Researcher: The target is an Xcc1710-like domain-containing protein from Pseudomonadota, with this sequence: MTQDFGAASHLITGYEAGMVRVNETIHRTSLIVTPEHVDPQWAPEAFEDLDLACFQALLDAPPEIVLLGTGARLRFPPREIILGFRSRGIGFEVMDTGAACRTYNILMAEGRPVAAALLMIERR

The starting design is a 73-residue minibinder: MSSRERRRRATKVIKAAFEILGLEIPPMDWKNASAEELKREVRALLREARRRGDPELRLVIRALERIEERLSQ

Backbone model:
């Protein structure tokens, strides 16, 4: 048995306004987290920038389910995004970013192919 | 994955589910809990989550169902 089990686990260990911590790394811009990979260069910084093209990498190599974290509170993205995933049989769930972080950790702990696409929790 | 690791994963999922549901985590010996003890907690959590009928809990329910299945192996 190798020691690689820890390297395949990207756990969300903290979040607050403007910040999401993955393992030991603090991220201050929108990101996609999977158990095997973190993409800190996810382009949309604001909810209104979301379109289906933002998710192209996930559509090309789909996990079983995508969690969209919409910031401080639940906001409904354009329907074409939801339908783009669901019409392909890919789970797509929308929730506030805190809920997405907690749910991601549950699904990762269970061993499911999950991705969390996270917009930062904003301050008013 | 070893039986011990399966039980550790299940414990993490169970405790997170209690928190999501706003329930107090029961004071039990989680470190040494048997698969049967963990399955009883999973079943209680499933009953409560399903009773609420909240669409946001679908993923929690699915995770709990899968953990129960793994604990039966």
């Amino acid at each position: 048995m190798t020691q690689d089990f820890g390297a395949a686990s990207h756990l969300i260990t903290g979040y607050e306004a403007g910040m999401v911590r993955v393992n030991e790394t603090i991220h201050r811009t929108s990101l996609i987290v999977t158990p095997e990979h973190v993409d800190p260069q996810w382009a949309p910084e604001a909810f209104e920038d979301l379109d289906l093209a933002c998710f192209q990498a996930l559509l090309d190599a789909p996990p079983e389910i995508v969690l969209l974290g919409t910031g401080a509170r639940l906001r409904f993205p354009p329907r074409e995004i939801i339908l783009g995933f669901r019409s392909r049989g890919i789970g797509f769930e929308v929730m506030d970013t805190g809920a997405a972080c907690r749910t991601y950790n549950i699904l990762m702990a269970e061993g499911r192919p999950v991705a969390a696409a996270l917009l930062m929790i904003e301050r008013r | 994955m070893s039986s011990r690791e399966r039980r550790r994963r299940a414990t993490k999922v169970i405790k997170a589910a209690f928190e999501i549901l706003g329930l107090e985590i029961p004071p039990m010996d989680w470190k040494n809990a048997s698969a049967e003890e963990l399955k009883r907690e999973v079943r209680a959590l499933l009953r409560e989550a399903r009773r609420r009928g909240d669409p946001e809990l679908r993923l929690v329910i699915r995770a709990l169902e899968r953990i129960e299945e793994r604990l039966s192996q």

Where do they meet?

Modeller: All structures and binding effects here are computed predictions rather than laboratory measurements. On binder helix 1, V13, A16 and I20 gather around target I106, with V13 also touching target A109. On binder helix 3, L59 rests against target I65, E93 and T103, and R58 forms a salt bridge to that E93. Binder R66, I67 and R70 meet target E110.

Researcher: What does V13->F + R66->N do?

Modeller: It ranks lower than the start. Binder V13 touched target I106 and A109, and R66 formed a salt bridge with target E110. The variant has no reliable pose, so crowding and lost charge pairing are only possible explanations.

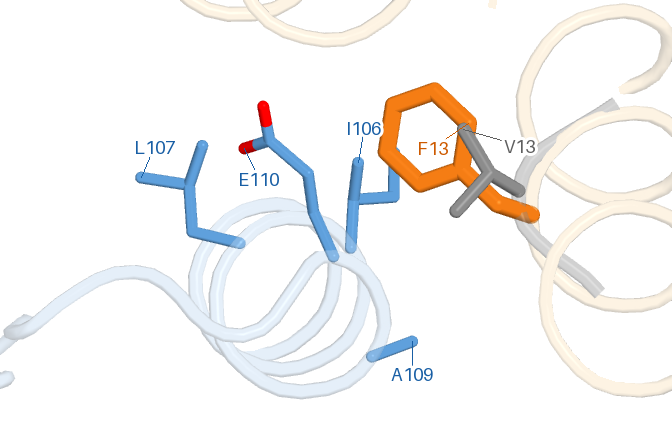
V13->F overlaid on the earlier pose near target I106 and A109, with the old side chain gray, the new one orange and target residues blue. In every panel, a dashed line is a polar contact in that particular model; the text goes by what most predictions agree on, which may be fewer bonds.

Researcher: And R9->L, on helix 1?

Modeller: Predicted affinity decreases. Binder R9 only grazes target A109, E110 and G111, and the leucine variant cannot be placed with confidence, so the contacts don't explain the loss.

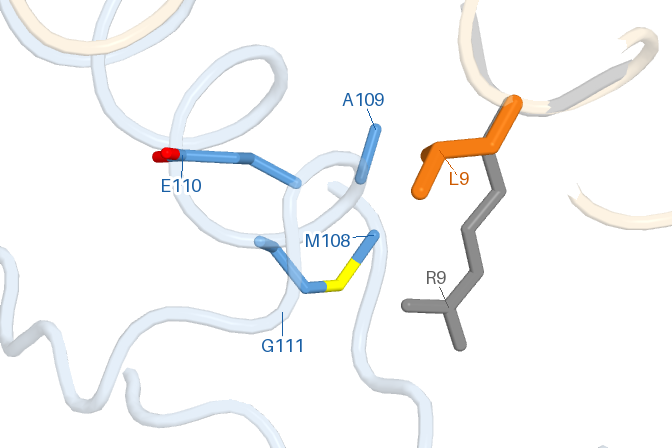
R9->L overlaid on the earlier pose near target A109, E110 and G111.

Researcher: What about I20->Y, further along that helix?

Modeller: It is predicted to bind far more tightly and becomes the incumbent, the best design so far. Isoleucine touched only target I106, whereas tyrosine also lies against R102 and T103. Its broad ring probably covers more of the target helix, outweighing binder V13's lost contact with I106.

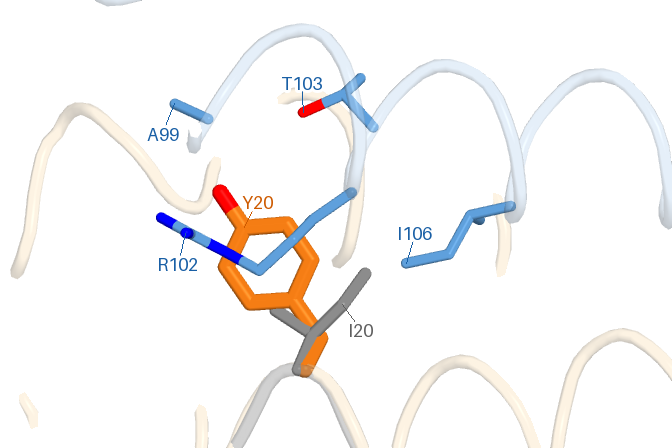
I20->Y near target R102, T103 and I106, with the old binder overlaid on the new pose.

Researcher: With Y20 kept, how does A16->W + R62->E fare?

Modeller: It ranks far higher and is the new incumbent. Binder position 16 extends its reach from target I106 to L11, N105 and A109. On helix 3, R62 had no steady partner, while E62 forms a salt bridge with target R112. Binder Y20 also gains a hydrogen bond to target T103. Added packing and complementary charge may both contribute.

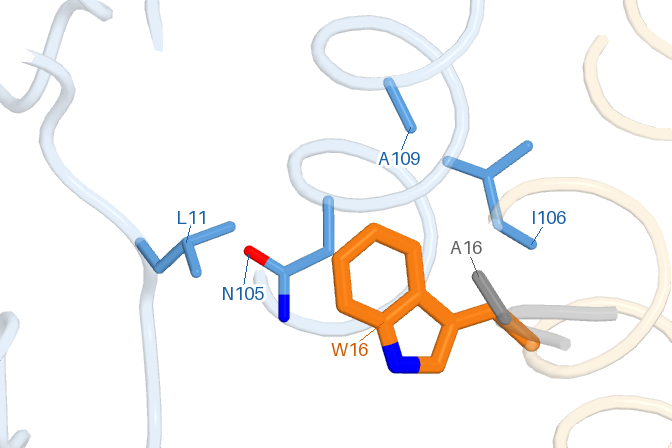
A16->W beside target L11, N105, I106 and A109.

Researcher: What happens with V13->W + A63->R?

Modeller: Predicted affinity decreases sharply. In the incumbent, binder V13 sits against target A109 and E110, and A63, on helix 3, against E110. No dependable pose emerges for the variant; these spots may lack room for large side chains.

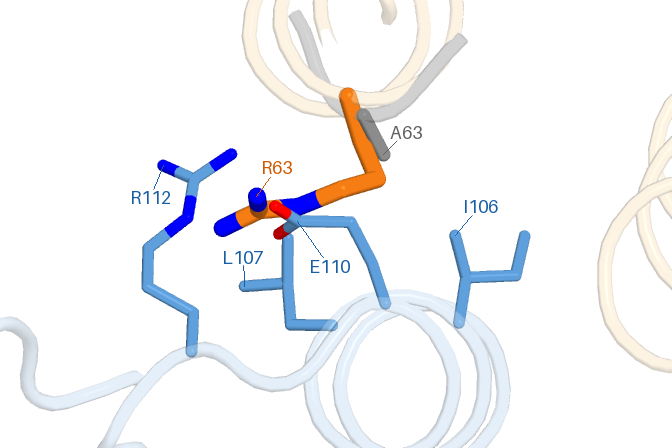
A63->R overlaid on the earlier pose near target I106, L107, E110 and R112.

Researcher: And R9->V + W16->I + A17->S, all on helix 1?

Modeller: That design is predicted to bind more weakly. V9 makes firmer contact with target E110, and S17, like alanine, only brushes target I106. I16 keeps I106 but trades target L11, N105 and A109 for F5, while binder Y20 stops packing against T103. Thinner coverage of the target helix may be responsible.

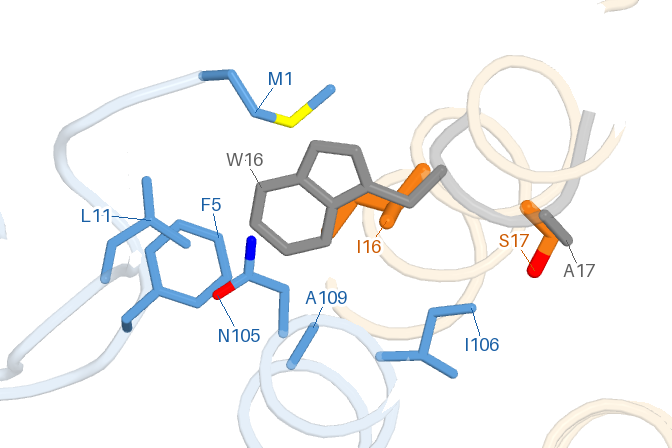
W16->I + A17->S with target F5, L11, N105, I106 and A109.

Researcher: How about W16->L + R58->H + E62->D?

Modeller: Predicted affinity increases, and this becomes the incumbent. L16 retains only target N105 and I106. H58 has a hydrogen bond to target E93 in place of a salt bridge, and D62 keeps the bridge to target R112. Binder R66 loses its bridge to E110. These contacts don't explain the gain, and no single substitution can take the credit.

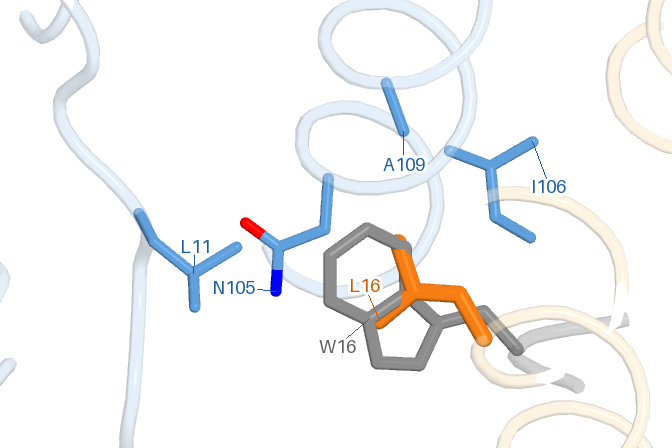
W16->L beside target L11, N105, I106 and A109.

Researcher: From there, what does Y20->F + A63->I + R70->L do?

Modeller: It ranks far lower. F20, lacking the hydroxyl for hydrogen bonding to target T103, leaves that helix for target T13 and R21. I63 moves from target E110 to L11, N105 and A109. L70 still touches E110 but loses arginine's salt bridge and backbone hydrogen bond there. The changed partners suggest that the whole binder shifts.

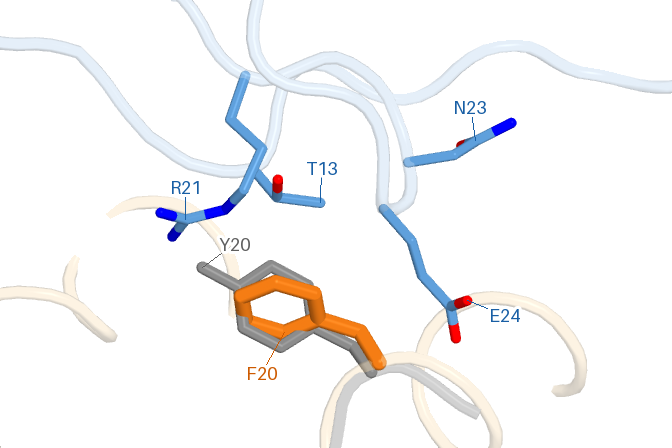
Y20->F near target T13 and R21, with the old binder overlaid on the new pose.

Researcher: And V13->Y alone?

Modeller: It is predicted to be strongly deleterious. Valine fitted against target A109 and E110, while the tyrosine variant has no trustworthy pose. Together with the phenylalanine and tryptophan designs, this suggests that an aromatic ring is too bulky here.

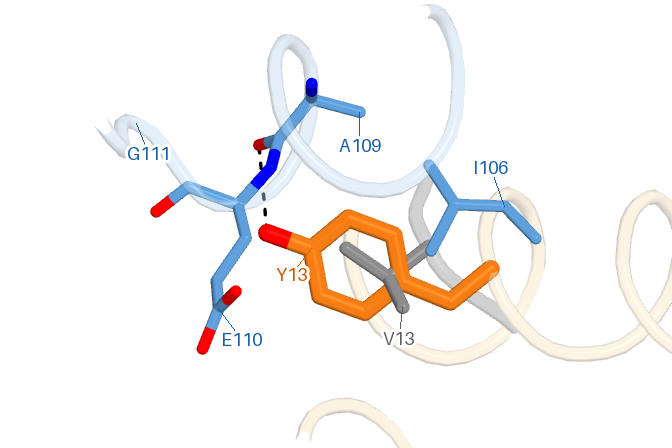
V13->Y with target I106, A109, E110 and G111.

Researcher: What about Y20->W + L59->H + A63->S?

Modeller: The design is predicted to bind much more weakly. W20 keeps tyrosine's packing partners but loses the hydrogen bond to target T103, and the more polar H59 loses target I65. S63 gains a hydrogen bond to target E110, but binder D62's bridge to R112 disappears. The losses plausibly outweigh the new polar contacts.

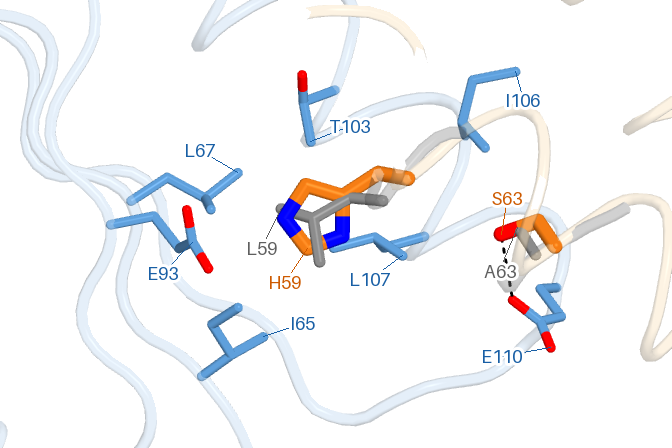
L59->H + A63->S with target I65, E93, T103 and E110.

Researcher: How does H58->Y + D62->W compare?

Modeller: It ranks lower than the incumbent. Y58 preserves the hydrogen bond to target E93. W62 lies against target L107 and R112 but cannot form aspartate's salt bridge, which suggests that charge serves better than bulk beside that arginine.

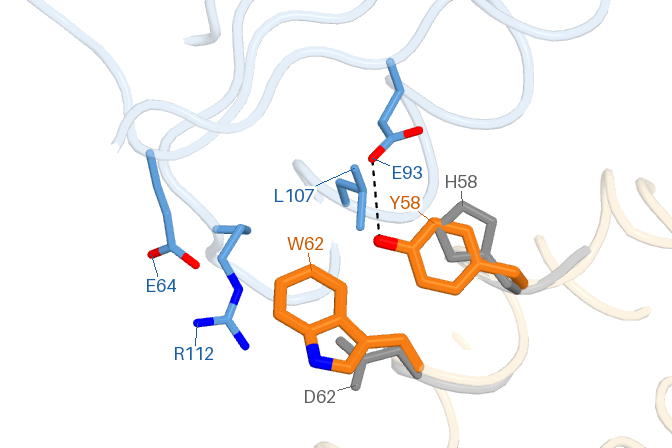
H58->Y + D62->W with target E93, L107 and R112.

Researcher: And A63->E + I67->R, on helix 3?

Modeller: Predicted affinity decreases greatly. Both original residues rested against target E110. R67 now pairs with it, and E63 pairs with target R112, but E63 also brings negative charge close to E110. Binder D62 loses its bridge to R112, and binder L16 loses I106. The new salt bridges seem to come at the expense of existing contacts.

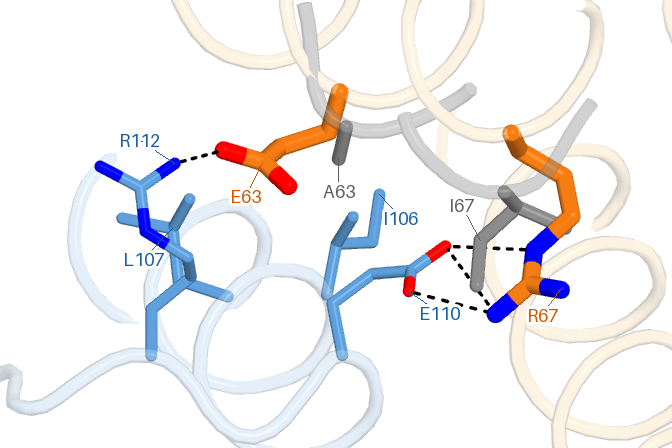
A63->E + I67->R with target I106, L107, E110 and R112.

Researcher: What does R9->K + L59->W do?

Modeller: It ranks much lower. Binder R9 leans on target E110 in the incumbent, whereas K9 hardly reaches it. W59 keeps leucine's partners and adds target L107, but binder H58 loses its hydrogen bond to E93. The large ring may displace its neighbour, though the two substitutions aren't separated.

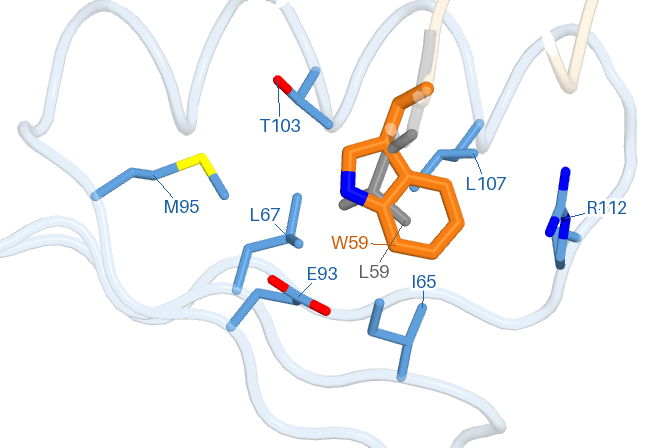
L59->W with target I65, E93, T103 and L107.

Researcher: How about L16->Y + R66->L?

Modeller: The pair is predicted to be strongly deleterious. Y16 adds target L11 and A109, much as tryptophan did. L66 gives up arginine's packing against target E110 and R112, and binder D62's salt bridge and A63's contact with E110 both vanish. Since position 16 accepted a large ring earlier, the helix 3 losses are a plausible cause.

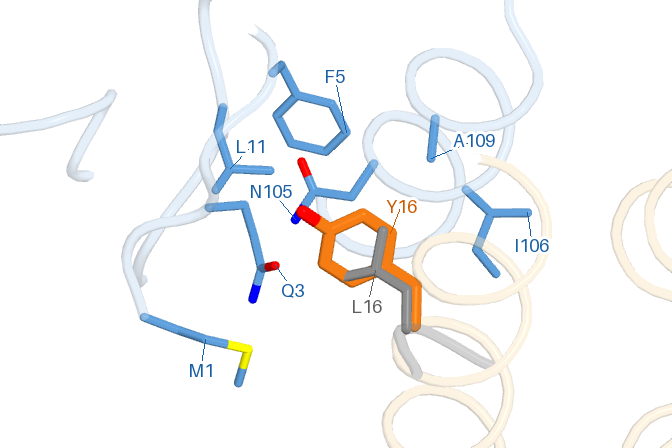
L16->Y with target L11, N105, I106 and A109.

Researcher: And A63->D alone?

Modeller: It is predicted to bind far more weakly. Alanine sat against target E110, where aspartate would add both size and like charge. That is an inference, because the variant's placement is uncertain.

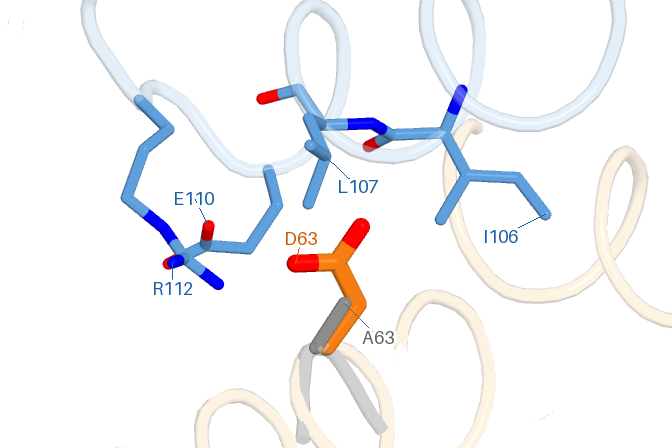
A63->D overlaid on the earlier pose near target I106, L107, E110 and R112.

Researcher: What happens with Y20->I + I25->A + L59->E?

Modeller: Predicted affinity decreases steeply. I20 loses both packing and hydrogen bonding with target T103. Binder position 25, in a loop, has no steady target contact either way. E59 gains a salt bridge to target R112 but puts an acid beside target E93 and hydrophobic I65, probably a poor exchange for leucine.

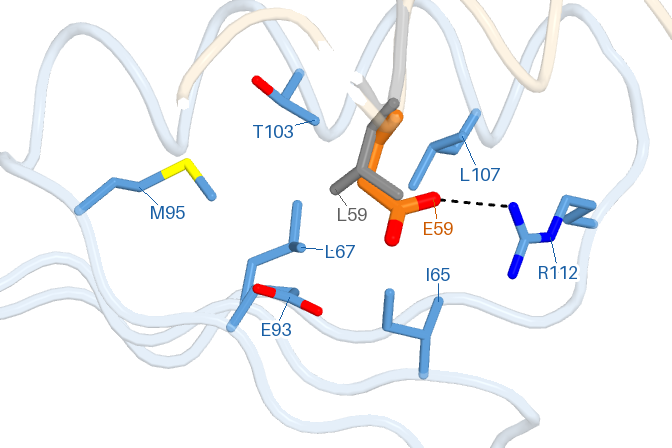
L59->E with target I65, E93, T103 and R112.

Researcher: Which design is best overall?

Modeller: The one carrying A16->L + I20->Y + R58->H + R62->D relative to the start. It ranks far higher than the start, and its predicted interface is confident.

Its sequence is: MSSRERRRRATKVIKLAFEYLGLEIPPMDWKNASAEELKREVRALLREARRRGDPELHLVIDALERIEERLSQ

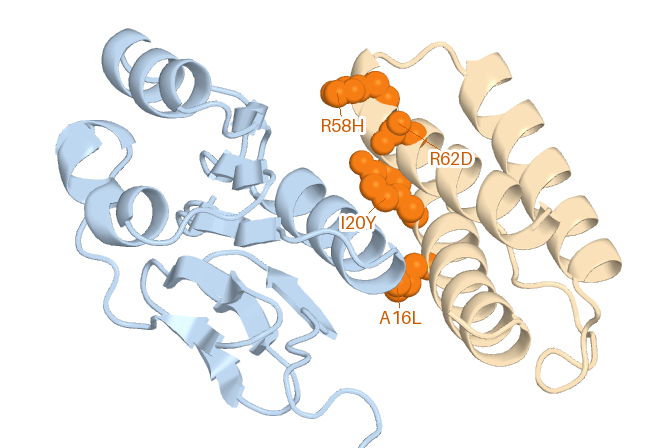
The final complex, with the target pale blue, the binder pale orange and side chains that differ from the start as orange spheres.

Researcher: What does this target want from a binder?

Modeller: The predictions favor hydrophobic coverage around target I106, with polar partners at the edges. Binder Y20 has the clearest support, lying across target R102, T103 and I106 and hydrogen bonding to T103. Designs with several substitutions suggest leucine at binder positions 16 and 59, a hydrogen-bonding residue at 58 for target E93, and an acid at 62 for target R112. They also support keeping binder R9, R66, I67 and R70 around target E110.

Binder V13 and A63 appear best left small and nonpolar. The predictions disfavor aromatic rings at 13, bulk or charge at 63 and, less certainly, polar or oversized residues at 59, even where these add contacts.